Designing a minibinder against an Hpt domain protein

The target is an Hpt domain protein from Micrococcaceae.

Target sequence: MRATTAPLHTLVSTCPGGNSPSTGAHGSSSRPLLDPAVLDKLRADLDDYEEVWRVFVRNFIAALPLKTDRLRLAMTTGDLTGAIDALLSIKTASQQVGAERLAALAGDLELAVREATRDRDPSGVLPWLAAEHLPRILQRAGQTCYILESHLKKTP

Starting binder: MTFKEEFDYKADALREYKRNGGSSEKSREEIKKLLTDLLDLAQDEGSTDAFREVLKVVKEIKQ

The two are predicted to dock like this:
């Protein structure tokens, strides 16, 4: 009789070193890590206000570790409302900069959280969902920041 | 001030700068500040609709 339950550790990284491209990603989401057309359109829409574009992208990069840490904390403590709010924040912010893979991962986890907590206590399931999903979200967040920083360096 | 109140106030301010023909350096700096604030407000709220509204206002002031 084995009733071993391993409590989930908090995931450690706020913005992991994203020097490695995604592996195995083509089969799961089909979404790109970054859709450069989104950033190009945003930059064009802000035409005369280039500095606004740069500050917006810079603020996203700076905020992303805080957003993912809030998500990690909410999930590891069973805070359902906090987890949903953090996921929606990550998803919408990622979409606004064209980080389509990160946005998709946040959406997938949001759906999994809502489904898993429909009939169950959040404190019983959210830590397990965090262990399953957060490592990939953190990896993509780091990769996204790395690529976005390279776009900030491509000035005309 | 609620998100909607602050957002609407700043969006209206942005439209007023454009309506008053503000191409001056002072107006341009105020427009940059308002745009930055509005984009950050929309992102912090997680409001796709608010984000789209900011870009719509930018298009209006570029005419």
């Amino acid at each position: 009789m084995r009733a071993t339950t391993a409590p989930l550790h908090t995931l450690v990284s706020t913005c992991p070193g994203g020097n490695s491209p995604s592996t195995g990603a083509h089969g799961s989401s089909s979404r790109p890590l970054l859709d450069p057309a989104v950033l190009d359109k945003l930059r064009a829409d802000l035409d005369d206000y280039e500095e606004v574009w740069r500050v917006f992208v810079r603020n996203f990069i700076a905020a992303l570790p805080l957003k993912t840490d809030r998500l990690r904390l909410a999930m590891t403590t069973g805070d359902l409302t906090g987890a949903i709010d953090a996921l929606l924040s990550i998803k919408t912010a990622s979409q606004q900069v064209g980080a389509e893979r990160l946005a998709a991962l946040a959406g997938d986890l949001e759906l999994a959280v809502r489904e898993a907590t429909r009939d169950r206590d959040p404190s019983g399931v959210l830590p397990w969902l965090a262990a399953e999903h957060l490592p990939r979200i953190l990896q993509r967040a780091g990769q996204t920041c790395y690529i976005l920083e390279s776009h900030l360096k491509k000035t005309p | 001030m609620t998100f909607k109140e602050e957002f609407d106030y700043k969006a209206d301010a942005l439209r007023e700068y454009k309506r008053n023909g503000g191409s001056s350096e002072k107006s341009r700096e105020e427009i940059k500040k308002l745009l930055t604030d509005l984009l950050d407000l929309a992102q912090d709220e997680g409001s796709t609709d608010a984000f789209r509204e900011v870009l719509k206002v930018v298009k209006e002031i570029k005419q």

All structures and outcomes here are computed predictions, not measurements.

The first candidate puts leucine in place of Ile31, threonine in place of Ser47 and isoleucine in place of Val58. The original residues touch the target's Tyr49, Gln96 (faintly) and Leu46, respectively. Does binding improve over the starting design, our reference? No, predicted binding declines. Ile58 adds contact with the target's Asp45, but the binder's Gln43 loses its hydrogen bond to the target's Gln96. No single mutation can be blamed.

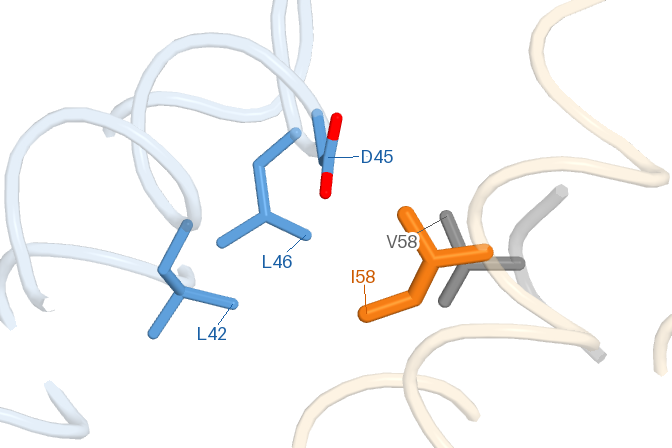
Isoleucine in place of Val58 beside the target's Leu42, Asp45 and Leu46, with the old side chain gray, the new one orange and target residues blue. These views use one predicted model apiece and draw its polar contacts as dashes; the description keeps to bonds found in a majority of the models.

Phe51, in the binder's third helix, lies against the target's Leu42, Phe56 and Gln96. How does aspartate in place of Phe51 compare? It probably underperforms the reference by far. The binder shifts, and Asp51 only grazes the target's Phe56. A short, charged side chain likely suits this largely nonpolar patch poorly.

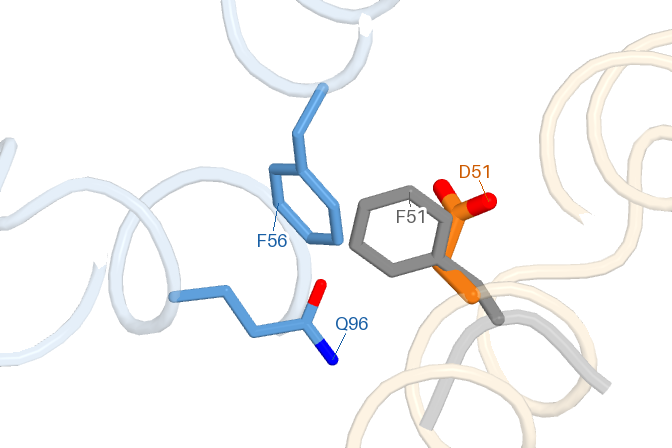
Aspartate in place of Phe51 near the target's Phe56 and Gln96, with the old binder superimposed on the new pose.

What follows from alanine in place of Phe51, removing the same ring without adding charge? Probably much weaker engagement. No reliable bound arrangement emerges, suggesting that the ring's bulk itself matters.

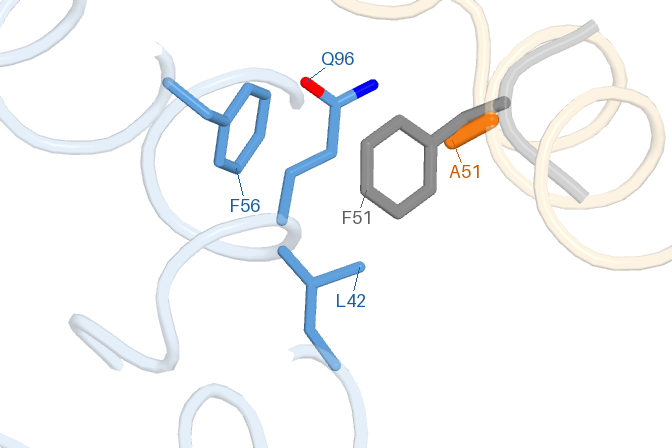
Alanine in place of Phe51, with the target's Leu42, Phe56 and Gln96.

Now take lysine in place of Gln43 and tyrosine in place of Leu55. Gln43 touches the target's Phe56 and Ala93 and hydrogen-bonds to its Gln96, while Leu55 meets its Leu42. Would we expect this candidate to bind less well? Yes, far weaker binding is anticipated. Its placement is too uncertain to read contacts from. Either the charge or the larger ring could be responsible.

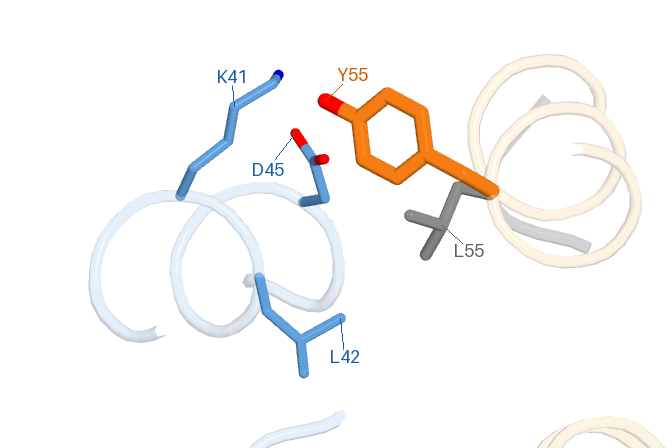
Tyrosine in place of Leu55, overlaid on the earlier pose near the target's Lys41, Leu42 and Asp45.

Consider alanine in place of Val58, which rests on the target's Leu46, with glutamine in place of Lys62, which skims its Ala44, Asp45 and Asp47. Does recognition improve? Yes, it is predicted to, and this becomes the reference. Gln62 hydrogen-bonds to the target's backbone at Asp45, Asp47 and Asp48 and lies against its Asp48 and Tyr49. An amide suits exposed backbone, and the small Ala58 may let it approach, though the two effects cannot be separated.

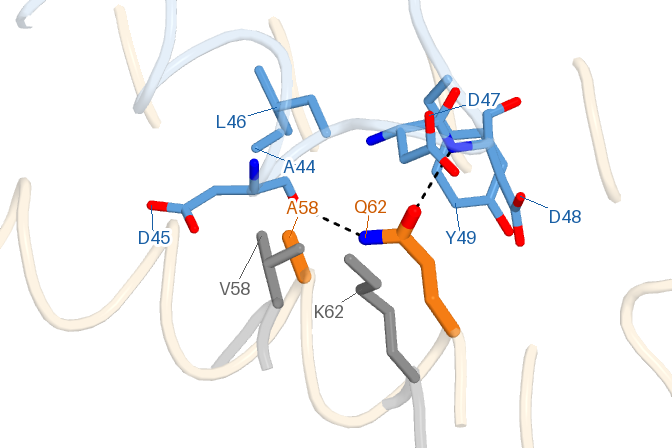
Glutamine in place of Lys62 and alanine in place of Val58, beside target residues Ala44 through Tyr49.

Next come tryptophan in place of Ile31, valine in place of Thr36 and asparagine in place of Gln62. The outgoing residues contact the target's Tyr49, its Val55 and that stretch of backbone, respectively. Has binding improved? No, predicted binding falls sharply. Trp31 still meets the target's Tyr49 and Val36 adds its Val52, but Asn62 makes none of the backbone hydrogen bonds. Asparagine may be too short, although the bulky tryptophan could also contribute.

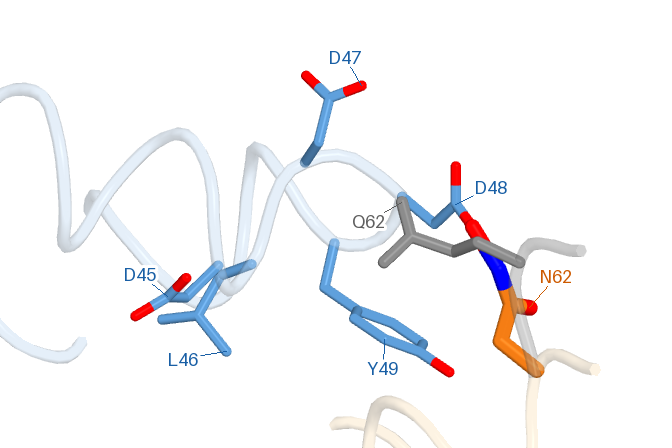
Asparagine in place of Gln62, beside target residues Asp45 through Tyr49.

How does the binder fare with leucine in place of Phe51, now touching the target's Phe56 and Gln96, and histidine in place of the backbone-bonding Gln62? It probably falls far below the reference. Leu51 keeps both neighbors, but His62 only brushes the target's Asp48. Losing the hydrogen bonds, the aromatic ring at 51 or both could explain this.

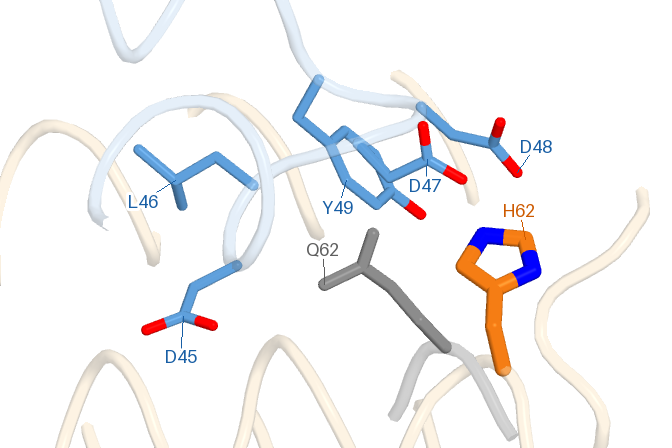
Histidine in place of Gln62, beside target residues Asp45 through Tyr49.

The binder's Arg28, in its second helix, hydrogen-bonds to the backbone of the target's Asp48 and touches its Tyr49. What does lysine in place of Arg28 do? Probably little to engagement, so the reference stays. Lysine keeps both contacts, suggesting that either long, positive donor serves.

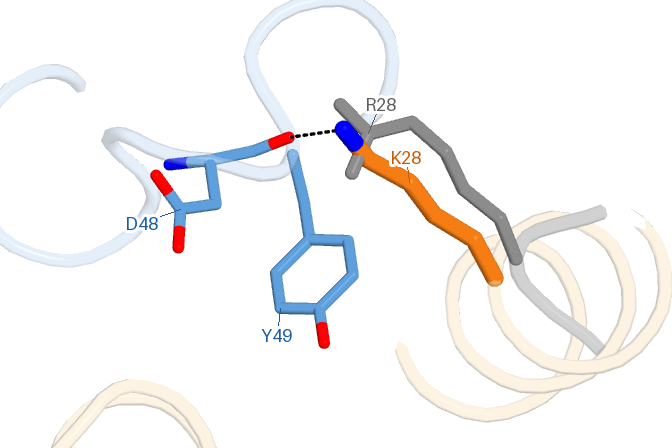
Lysine in place of Arg28, with the target's Asp48 and Tyr49.

Would phenylalanine in place of Thr36, which sits against the target's Val55, be expected to weaken binding? Yes, much weaker binding is anticipated. Phe36 touches the same valine, so the contacts do not explain the drop. The ring may be too large here.

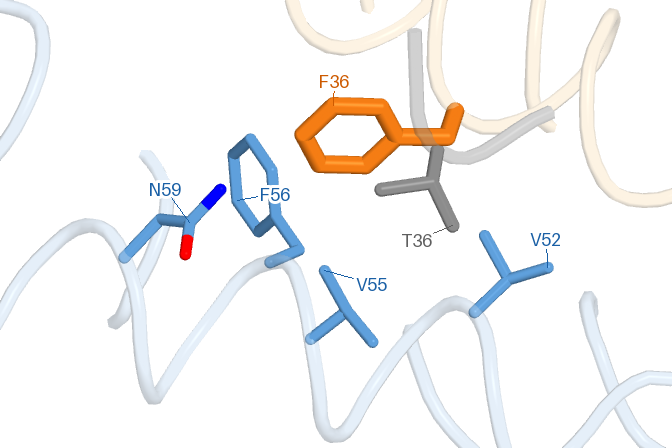
Phenylalanine in place of Thr36, with the target's Val52, Val55, Phe56 and Asn59.

Take isoleucine in place of Leu38, aspartate in place of Gly46 and methionine in place of Thr48. Leu38 has no lasting target contact, and the other two graze the target's Thr92. Is recognition better? No, predicted recognition is about the same, and the reference stays. From the binder's loop, Asp46 forms a salt bridge with the target's Lys67 and a hydrogen bond with its Ser89, while Met48 covers its Thr92, Gln95 and Gln96. The binder's Gln43, however, loses the target's Ala93 and Gln96, perhaps cancelling the gains.

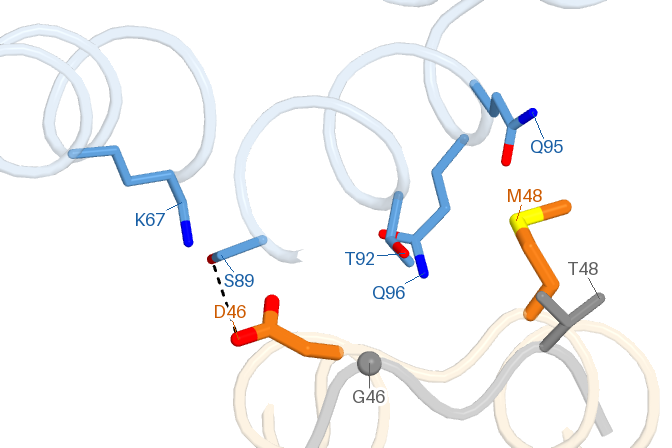
Aspartate in place of Gly46 and methionine in place of Thr48, with the target's Lys67, Ser89, Thr92, Gln95 and Gln96.

Suppose we put threonine in place of Phe51 and lysine in place of Gln62, changing the residues that meet the target's Phe56 and its backbone around Asp47. Does binding improve? No, it is predicted to decline steeply. Thr51 hydrogen-bonds to the target's Gln96 but leaves its Phe56, and Lys62 bonds only to the backbone of its Ala44. These polar links apparently cannot replace what is lost.

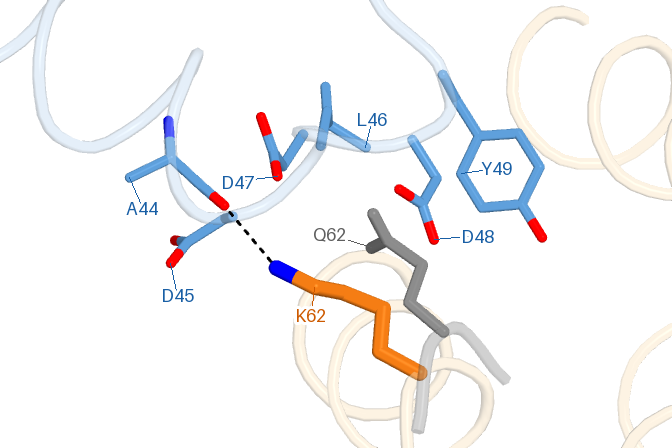
Lysine in place of Gln62, beside target residues Ala44 through Tyr49.

Another candidate has isoleucine in place of Thr36, aspartate in place of Gly46 and arginine in place of Lys59. Thr36 touches the target's Val55, Gly46 skims its Thr92, and Lys59 pairs with its Asp45 near its Lys41. How does this compare? It probably matches the reference, which stays. Ile36 adds the target's Val52, Asp46 again finds its Lys67 and Ser89, and Arg59 mimics the lysine. Once more the binder's Gln43 loses the target's Ala93 and Gln96, a possible offset.

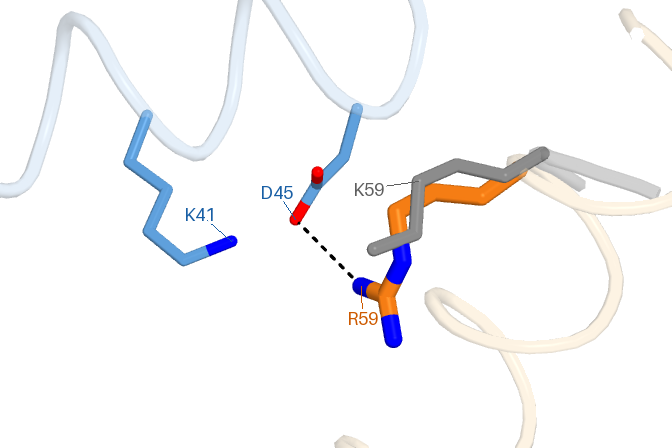
Arginine in place of Lys59, with the target's Lys41 and Asp45.

What follows from methionine in place of Gln43, which touches the target's Phe56 and Ala93 and hydrogen-bonds to its Gln96? Probably stronger engagement, making this the reference. Met43 gives up the hydrogen bond but nestles among the target's Phe56, Asn59, Phe60, Lys67 and Ala93. A flexible, nonpolar side chain likely suits this aromatic-lined site better than an amide.

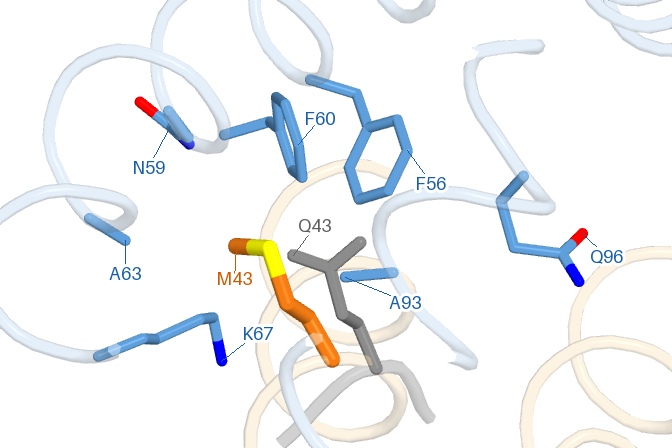
Methionine in place of Gln43, with target residues including Phe56, Phe60, Ala93 and Gln96.

The binder's Lys32 lies on the target's Tyr49 and Val52 and forms a salt bridge with its Glu51. Would we expect weaker binding with proline in place of Lys32? Yes, weaker binding is anticipated. Pro32 keeps only the tyrosine contact, and the binder's Arg28 loses its hold on the target's Asp48 and Tyr49. Besides removing the charge, proline probably distorts the second helix.

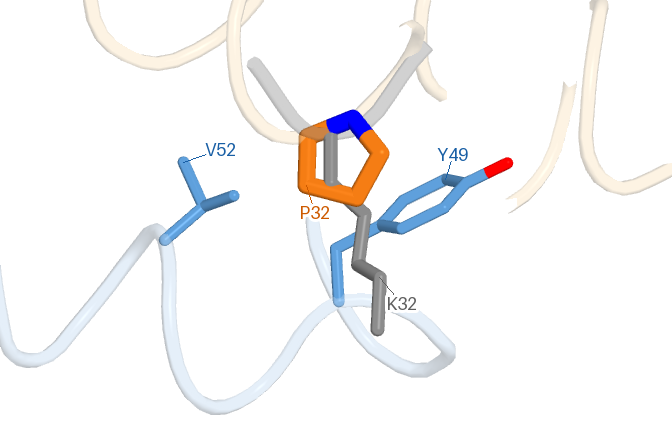
Proline in place of Lys32 near the target's Tyr49 and Val52, with the old binder superimposed on the new pose.

Now combine glutamate in place of Lys32, methionine in place of Phe51 and arginine in place of Leu55. Lys32 pairs with the target's Glu51, Phe51 touches its Phe56, Ala93 and Gln96, and Leu55 grazes its Leu42, Asp45 and Leu46. Does recognition improve? No, predicted recognition worsens greatly. Glu32 loses the salt bridge and Met51 the alanine contact, while Arg55 pairs with the target's Asp45 but approaches its positive Lys41. Like charges and the missing ring are plausible causes, though none is isolated.

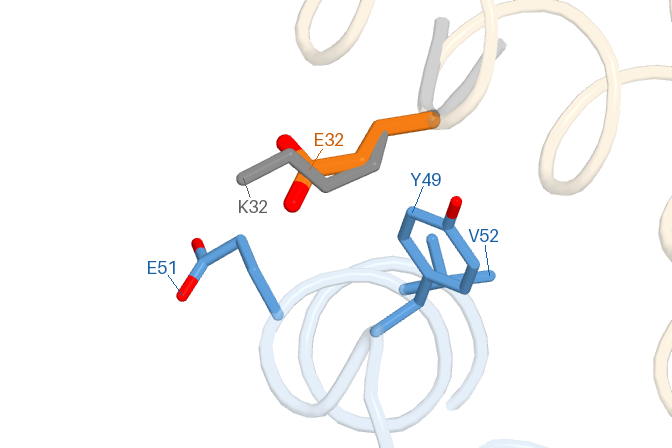
Glutamate in place of Lys32, with the target's Tyr49, Glu51 and Val52.

What about isoleucine in place of Thr36, aspartate in place of Gly46 and methionine in place of Thr48? Thr36 meets the target's Val55, while the other two skim the region from its Leu88 to Gln95. Is binding better? Yes, predicted binding improves, giving a new reference. Ile36 spans the target's Val52 and Val55, Asp46 touches its Leu88 and hydrogen-bonds to its Ser89, and Met48 lies on its Gln95 and Gln96. Each mutation appeared earlier in a candidate that merely tied. The combination may matter, or perhaps Met43, unlike glutamine, has no bond to the target's Gln96 to forfeit.

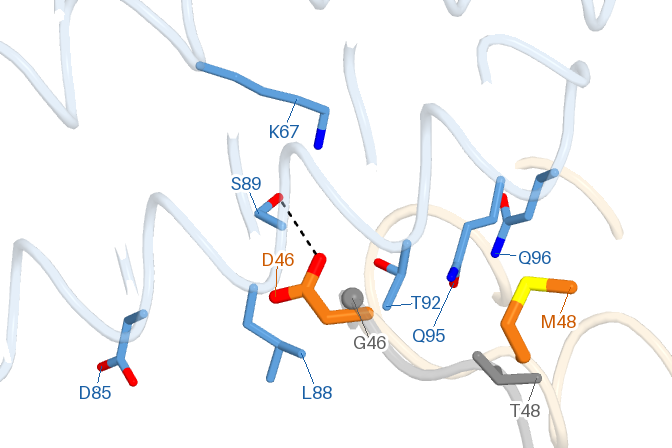
Aspartate in place of Gly46 and methionine in place of Thr48, with target residues including Leu88, Ser89, Gln95 and Gln96.

The binder's Lys59 now touches the target's Asp45, near its Lys41, without a salt bridge. How does arginine in place of Lys59 compare? It probably matches the reference, which stays. Arg59 forms the bridge but remains near the like-charged lysine, which may limit any benefit.

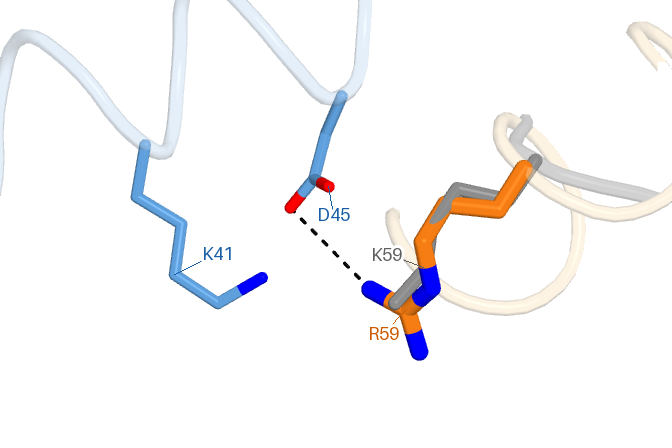
Arginine in place of Lys59, beside the target's Lys41 and Asp45.

The best design carries Ile36, Met43, Asp46, Met48, Ala58 and Gln62. It is predicted to bind far better than the starting design, with a confidently modelled interface.

Final binder: MTFKEEFDYKADALREYKRNGGSSEKSREEIKKLLIDLLDLAMDEDSMDAFREVLKVAKEIQQ

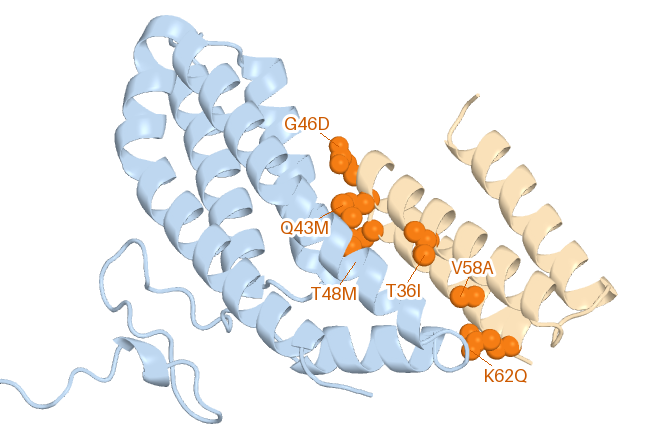
The final complex, with the target pale blue, the binder pale orange and the side chains that differ from the start as orange spheres.

So what does this target want? The predictions favor a nonpolar center, with the binder's Leu39, Met43 and Phe51 gathered on the target's Phe56, and its Ile31, Leu35 and Ile36 along the target's Tyr49, Val52 and Val55. Methionine at 43 is the one gain traced to a single mutation, and every candidate lacking Phe51 fares far worse.

Around that center, they favor glutamine at 62, accompanied by alanine at 58, to reach the target's backbone, and a long, positive side chain at 28. Lys32 complements the target's Glu51, Asp40 hydrogen-bonds to its Asn59, and lysine or arginine serves equally at binder position 59. Asp46 and Met48 extend the interface toward the target's Ser89 and Gln95, with a predicted gain only alongside Ile36 and Met43.

The predictions argue against small or charged residues at 51, phenylalanine at 36 and proline at 32. Less certainly, because other mutations came along, they disfavor replacing Gln62 or Leu55, placing lysine at 43 and reversing the charge at 32.